# Design review: a minibinder against a Bacillaceae phasin

The starting design was a helical minibinder of 91 residues, laid against the polyhydroxyalkanoate synthesis regulator phasin from Bacillaceae with its first and third helices facing the target.

Target sequence: MHDTFKKGLTLGIGLAAASKEQAEKVINELMKKGEISQEESDNLFQEWKQKGEESQKQMDLKVKEKLKKLLVELDVVTKDDLTALEQRITQLENQLKDKE

Starting design: SELEEIKKELKKYKKVNKEFIEELDPNDPDQAEAIKELKEQIKDIKELIKEIDEAIEAGGDETLADILFIKFYMFRKKAGPLIFKVLALLL

Predicted complex (target, then binder):
Amino acid sequence: MHDTFKKGLTLGIGLAAASKEQAEKVINELMKKGEISQEESDNLFQEWKQKGEESQKQMDLKVKEKLKKLLVELDVVTKDDLTALEQRITQLENQLKDKE
Amino acid sequence: SELEEIKKELKKYKKVNKEFIEELDPNDPDQAEAIKELKEQIKDIKELIKEIDEAIEAGGDETLADILFIKFYMFRKKAGPLIFKVLALLL
Repeated sequence: MHDTFKKGLTLGIGLAAASKEQAEKVINELMKKGEISQEESDNLFQEWKQKGEESQKQMDLKVKEKLKKLLVELDVVTKDDLTALEQRITQLENQLKDKE
Repeated sequence: SELEEIKKELKKYKKVNKEFIEELDPNDPDQAEAIKELKEQIKDIKELIKEIDEAIEAGGDETLADILFIKFYMFRKKAGPLIFKVLALLL
């Protein structure tokens, strides 16, 4: 049980997929039971916050990049494409206004 | 390769899920539900590994690899909450 529990906790922290509330509950209960010290609790929480949040950011960026590539292959227009066109329309409108 | 790394990670999840099932009490209703969820994830993991193996055998098409990465991303979003749910039950 203890070994399996530690393996699960390590894997869950590395994934950063749990809510802050879920992670806090488990870590605090371990400290309350005397299974980990206050220092170990703080270290686990910092690892969850720092490594988990950074890992999730990198995964989100990778997925966004891969989705954009797939959308280009399907000839799908994105919001970024529309924003670029809107900026160009504004630029051309200003140029026409200056010629008046 | 990226697909090989995903496969390694999925195998870690499968092993942990199997060990969790061994530790949970099937006579407790909440733990029985968690066992069902873990078994469903193991099935999903096996299916995704099969798709990855087929993609590698077929020569590792980049578009297919990207699709499988996105499937892995979606799996990760469900796997973490289940791990912490099970951890709470084992406390």

All structures and binding effects described here were predicted by computation, and none is an experimental finding.

The binder's first helix ran along the target's Thr4, Lys7, Leu11 and Leu15. The early part of its third helix met the target from Met59 to Glu73, while its C-terminal end, including Phe84, Leu87 and Leu91, lay against a largely nonpolar surface between the target's Phe5 and Leu30. Each candidate was made from, and compared with, the best design up to that point, called the working design.

## K12E + A79L

The binder's Lys12 and Ala79 only grazed the target's Leu11 and Leu15, respectively. Introducing K12E + A79L kept the predicted affinity about the same, and the changes were not retained. The new side chains made equally marginal contact, so both probably sat too far toward the edge to matter.

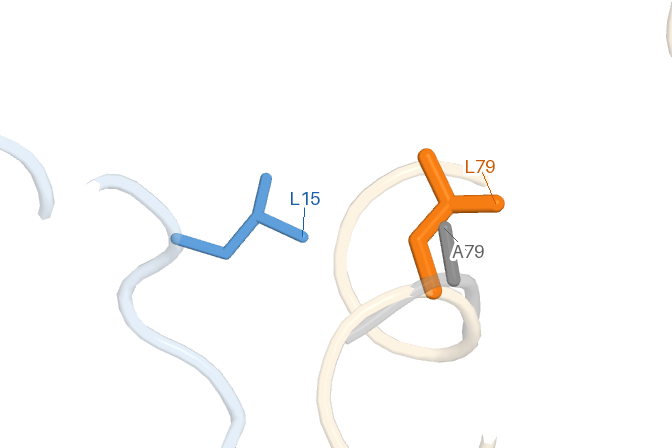
A79L beside the target's Leu15, with the old side chain in gray, the new one in orange and target residues in blue. Only one of the repeated predictions is pictured each time, with dashes for its possible hydrogen bonds; some don't hold up in repeat predictions, and the text doesn't count them.

## Y13L + F69I

The binder's Tyr13 rested on the target's Leu11 and Leu15, and its Phe69 on the target's Met59, Lys62, Val63 and Lys66. With Y13L + F69I, predicted affinity fell, and the candidate was set aside. No reliable bound arrangement emerged. Smaller aliphatic side chains may have covered these surfaces less well than rings, although neither change was tested alone.

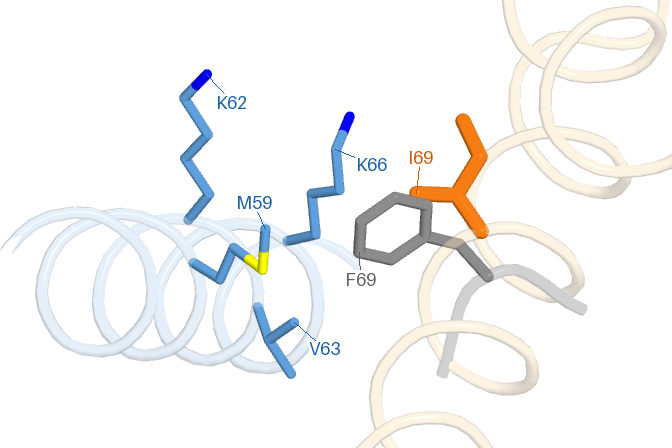
F69I with the target's Met59, Lys62, Val63 and Lys66.

## F69W

This change enlarged the binder ring that lay across the target's Met59, Lys62, Val63 and Lys66. The F69W variant's computed affinity was roughly maintained, and Phe69 stayed. Tryptophan touched the same four residues. Nearby, the binder's Ile70 gained the target's Val63, while its Phe72 and Tyr73 lost packing against the target's Met59 and Asp60, respectively. The extra bulk seemed merely to redistribute contact.

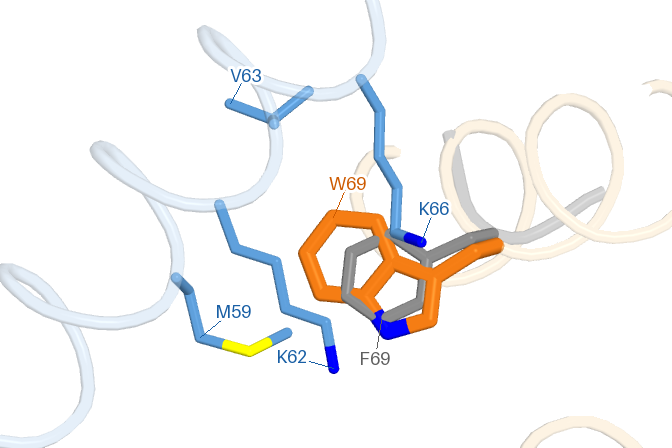
F69W with the target's Met59, Lys62, Val63 and Lys66.

## E19K + E23K + F84E

The binder's Glu19 and Glu23 touched the target's Thr4, and Glu19 formed a salt bridge with its Lys7. The binder's Phe84 nestled among the target's Leu9, Gly12, Ala18, Gln22, Ala23 and Val26. Swapping in E19K + E23K + F84E left a weaker predicted binder, which was dropped. The binder shifted, the salt bridge disappeared, and Glu84 touched only the target's Ala16 and Ala18. A carboxylate probably suited the nonpolar pocket poorly, but the two charge reversals could also have contributed.

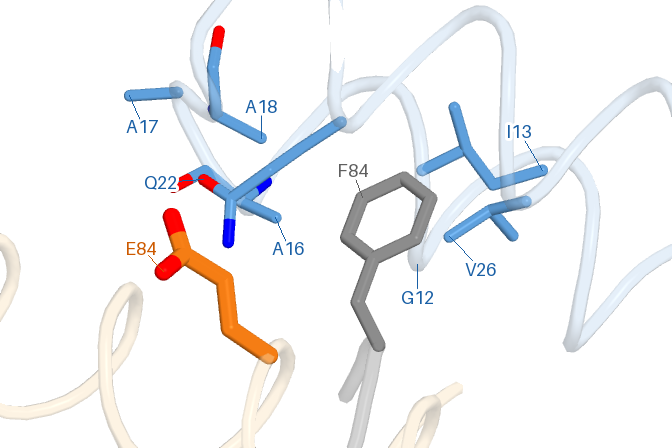
F84E with the target's Gly12, Ile13, Ala16, Ala17, Ala18, Gln22 and Val26.

## I56S + Y73L + L87I

The binder's Ile56 had no lasting target contact. Its Tyr73 lay against the target's Met59, Asp60 and Val63, hydrogen bonding to Asp60, and its Leu87 met the target's Phe5, Gly8, Leu9 and Val26. Introducing I56S + Y73L + L87I lowered predicted affinity sharply, so none was kept. The complex could not be modelled with confidence. Serine may have loosened the binder's own fold, or either of the other changes may have spoiled the interface fit.

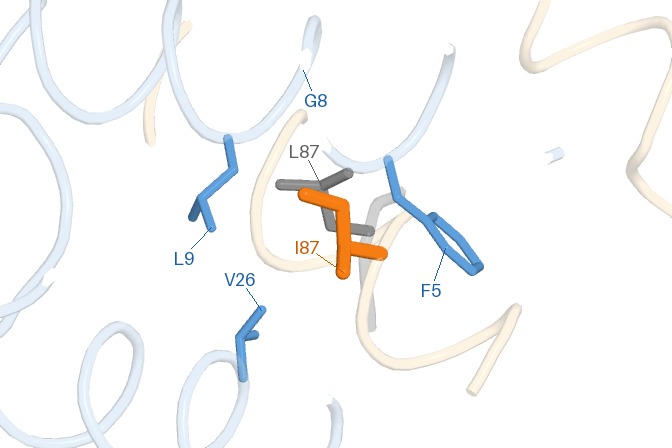
L87I with the target's Phe5, Gly8, Leu9 and Val26.

## F84W

The binder's Phe84 occupied the pocket lined by the target's Leu9, Gly12, Ala18, Gln22, Ala23 and Val26. When the binder carried F84W, its predicted affinity rose, and this became the working design. Trp84 preserved those contacts, reached the target's Ile13 and Trp48, and hydrogen bonded to the backbone of its Gly12, which the binder's Ile83 no longer touched. The indole likely filled the pocket more completely while offering an NH donor that phenylalanine lacks.

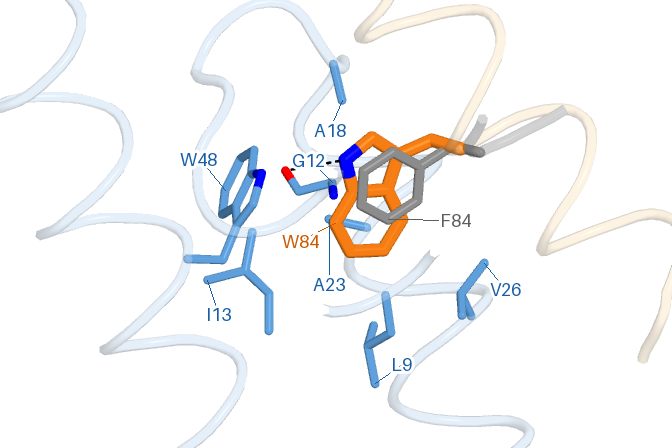
F84W with the target's Leu9, Gly12, Ile13, Ala18, Ala23, Val26 and Trp48.

## E62Y + F69W

The binder's Glu62 formed a salt bridge with the target's Lys69, while its Phe69 covered the patch around the target's Met59 and Val63. The E62Y + F69W variant's modelled affinity decreased, and it was discarded. Tyr62 found no stable partner, and Trp69 kept the old ring's contacts. Because F69W had been neutral on the starting design, the lost salt bridge was a possible cause, though the pairing itself may have mattered.

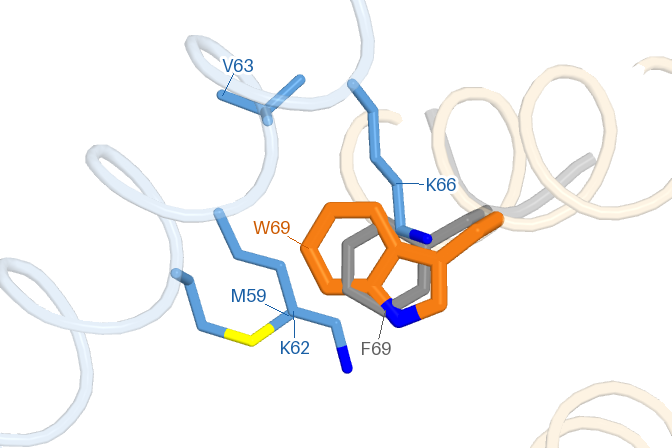
F69W with the target's Met59, Lys62, Val63 and Lys66.

## D66L

The binder's Asp66 lay against the target's Lys66 and formed salt bridges with both it and the target's Lys69. Swapping in D66L left a much weaker predicted binder, and aspartate was retained. Leucine touched both lysines and the target's Leu70, while the binder's Glu62 came close to the target's like-charged Glu73. Added nonpolar contact apparently could not replace the charge pairing.

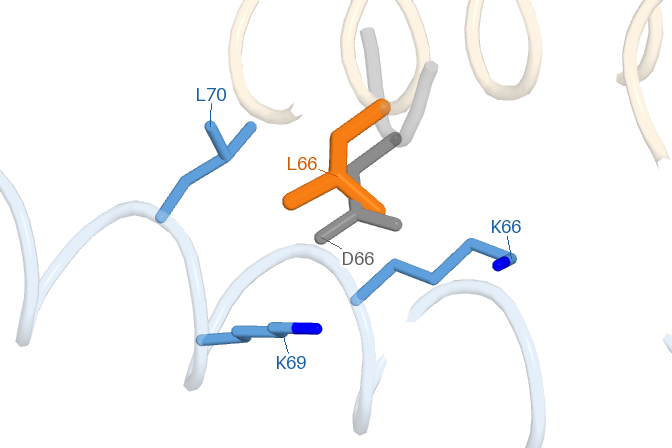
D66L with the target's Lys66, Lys69 and Leu70.

## Y73L + W84A

The binder's Tyr73 contacted the target's Met59, Asp60 and Val63, and its Trp84 filled the pocket by the target's Gly12. Introducing Y73L + W84A greatly lowered computed affinity, and the working design stood. No dependable placement was found. Alanine would have left the pocket mostly empty, a plausible cause, but Y73L had now appeared in two sharply weakened candidates and could not be cleared.

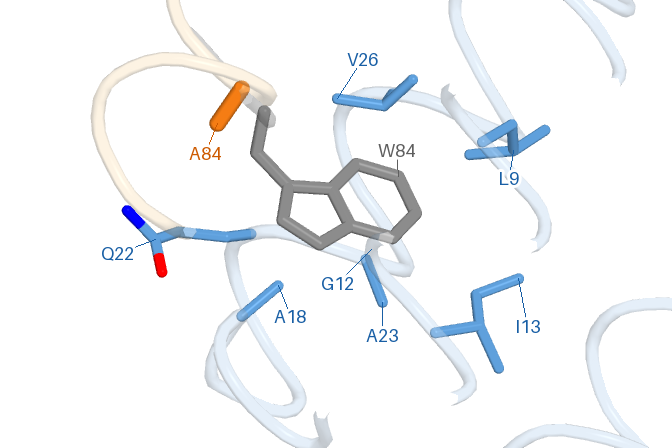
W84A with the target's Leu9, Gly12, Ile13, Ala18, Gln22, Ala23 and Val26.

## Y13R + I70Q + Y73F

The binder's Tyr13 covered the target's Leu11 and Leu15, its Ile70 touched the target's Leu67, and its Tyr73 hydrogen bonded to the target's Asp60. With Y13R + I70Q + Y73F, predicted affinity fell steeply, and the candidate was rejected. Its binding mode was unresolved. Placing two polar side chains against leucines may have been costly, and the effect of removing the tyrosine hydroxyl could not be separated out.

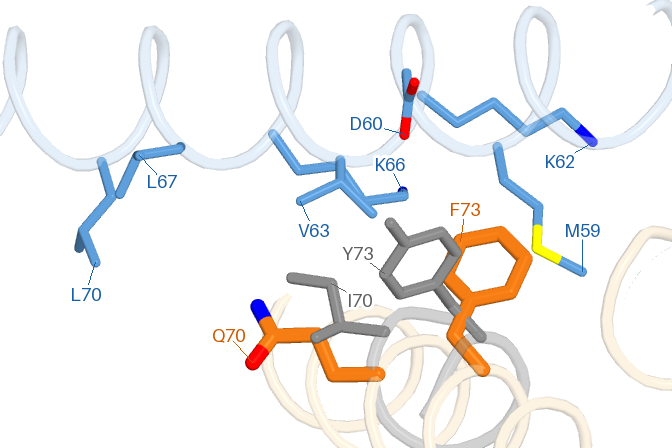
Y73F and I70Q with the target's Met59, Asp60, Lys62, Val63, Lys66, Leu67 and Leu70.

## V16M

The binder's Val16 touched the target's Leu11. The V16M variant's predicted affinity was essentially maintained, so valine stayed. Methionine also reached the target's Lys7 and Gly8, and the binder's Lys15 no longer sat near that like-charged lysine. These seemingly helpful differences did not explain the flat result.

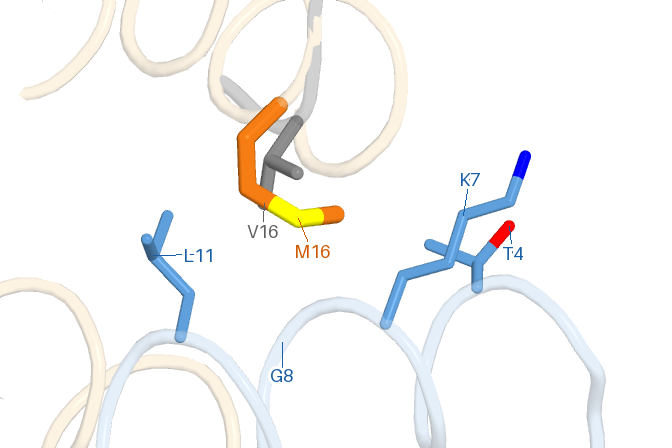
V16M with the target's Thr4, Lys7, Gly8 and Leu11.

## D66Y + R76M

The binder's Asp66 paired with the target's Lys66 and Lys69. Its Arg76 lay on the target's Leu15 and Met59 and hydrogen bonded to the target's Ser55 and Gly14 backbone. Swapping in D66Y + R76M left a weaker predicted binder, and both were dropped. Tyr66 touched the lysines and the target's Leu70, and Met76 preserved the packing, but the polar bonds vanished, as did the salt bridge from the binder's Glu62. As with D66L, lost charge pairing was a likely factor.

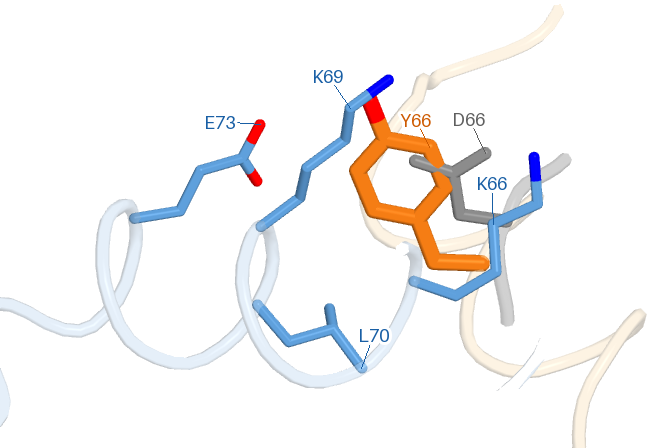
D66Y with the target's Lys66, Lys69, Leu70 and Glu73.

## N17Y + A55V + E62Y

The binder's Asn17 and Ala55 had no persistent target contacts, and its Glu62 paired with the target's Lys69. Introducing N17Y + A55V + E62Y raised predicted affinity, and all three entered the working design. This time Tyr62 hydrogen bonded to that lysine, while Tyr17 and Val55 stayed off the interface. The binder's Glu23 gained packing against the target's His2, and its Trp84 lost the target's Trp48. These contacts hardly explained the gain. Better packing within the binder was possible, and the salt bridge from Glu62 appeared dispensable here.

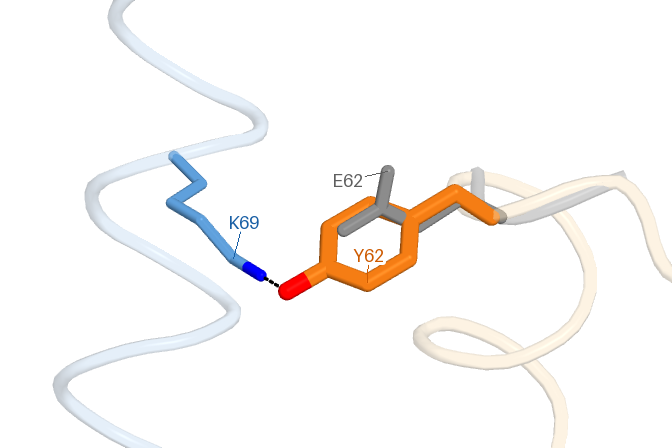
E62Y with the target's Lys69.

## Y73T + K85M

The binder's Tyr73 touched the target's Met59 and Val63 and hydrogen bonded to its Asp60, while the binder's Lys85 just brushed the target's Gln22. With Y73T + K85M, modelled affinity rose, and both were carried forward. Thr73 kept Met59 and Val63 but gave up Asp60, and Met85 remained peripheral. The binder's Ile70, Pro81 and Trp84 gained the target's Val63, Ala18 and Ala17, respectively. A smaller residue at 73 may have let the helix settle closer, although neither change was isolated and leucine there had accompanied losses.

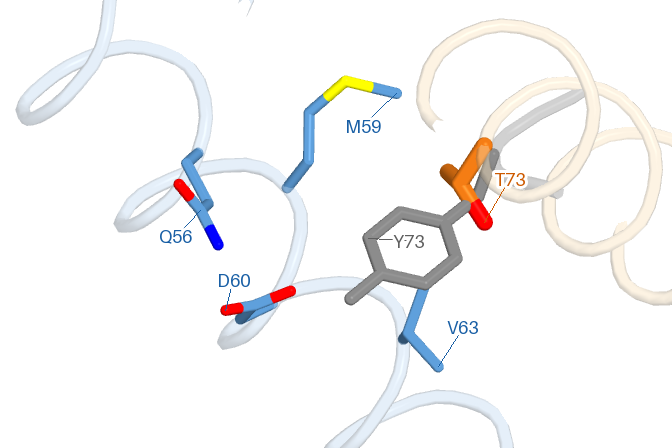
Y73T with the target's Gln56, Met59, Asp60 and Val63.

## I83K + A88L

The binder's Ile83 rested on the target's Leu11, and its Ala88 scarcely reached the target's Val26. The I83K + A88L variant's predicted affinity decreased sharply, and it was not adopted. No trustworthy complex was obtained. A charge against a nonpolar surface, crowding from the larger leucine, or both could have disturbed the region around the binder's Trp84.

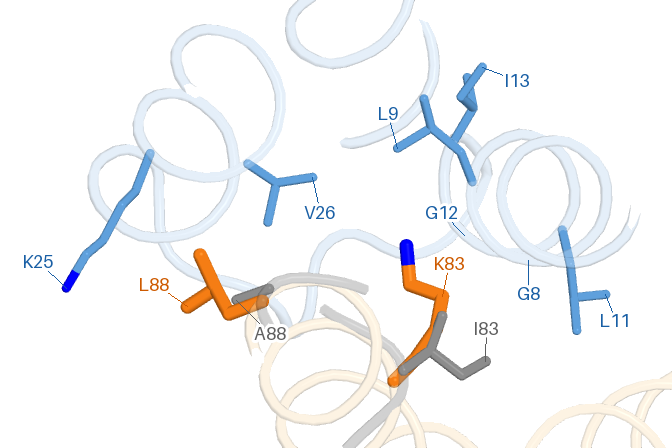
I83K and A88L with the target's Gly8, Leu9, Leu11, Gly12, Ile13, Lys25 and Val26.

## L90Y

The binder's Leu90 lay against the target's Phe5. Swapping in L90Y left a far weaker predicted binder, so leucine stayed. Tyrosine kept Phe5 and added the target's His2, but the binder's Trp84 lost contact with the target's Ile27. The ring may have disturbed the seating of the helix, though this small difference did not account for so large a loss.

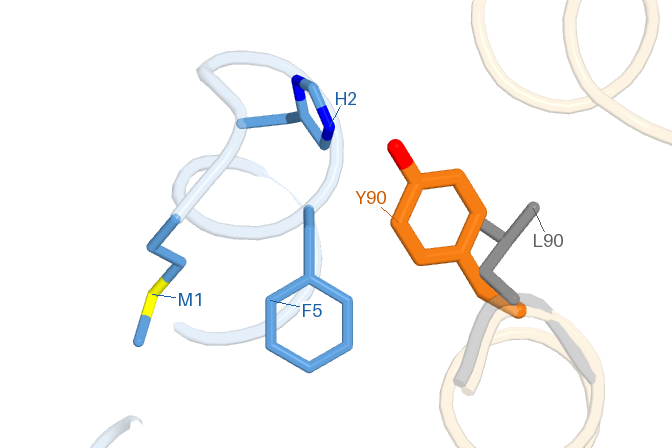
L90Y with the target's Met1, His2 and Phe5.

## The final design and what the target wants

The best design carried N17Y + A55V + E62Y + Y73T + F84W + K85M. It was predicted to bind far better than the start, with a confidently modelled interface.

Final design: SELEEIKKELKKYKKVYKEFIEELDPNDPDQAEAIKELKEQIKDIKELIKEIDEVIEAGGDYTLADILFIKFTMFRKKAGPLIWMVLALLL

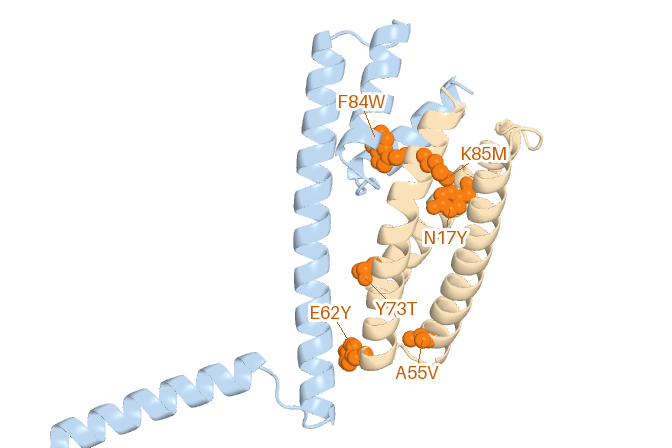
The final complex, with the target in pale blue, the binder in pale orange and side chains that differ from the start as orange spheres.

The predictions favored two features most clearly, each supported by a single change. One was tryptophan at binder position 84, filling the target's nonpolar pocket and bonding to its Gly12 backbone. The other was aspartate at binder position 66, facing the target's Lys66 and Lys69.

Around the pocket, the modelled interface relied on nonpolar side chains at the binder's Ile83, Leu87, Leu90 and Leu91, with leucine much preferred to tyrosine at 90. Results from combined changes more tentatively favored keeping the binder's rings at 13 and 69, a nonpolar residue at 70, an acid at 19 and the hydrogen bonds of Arg76. Binder position 73 accepted a small threonine, and position 62 did not always need a charge.

The predictions argued against emptying or charging the pocket, putting polar groups against the target's leucines, and trading the salt bridges of the binder's Asp66 for nonpolar contact. Extra bulk at binder positions 16, 69 and 79 brought no evident predicted gain, so touching more of the target was not enough in itself.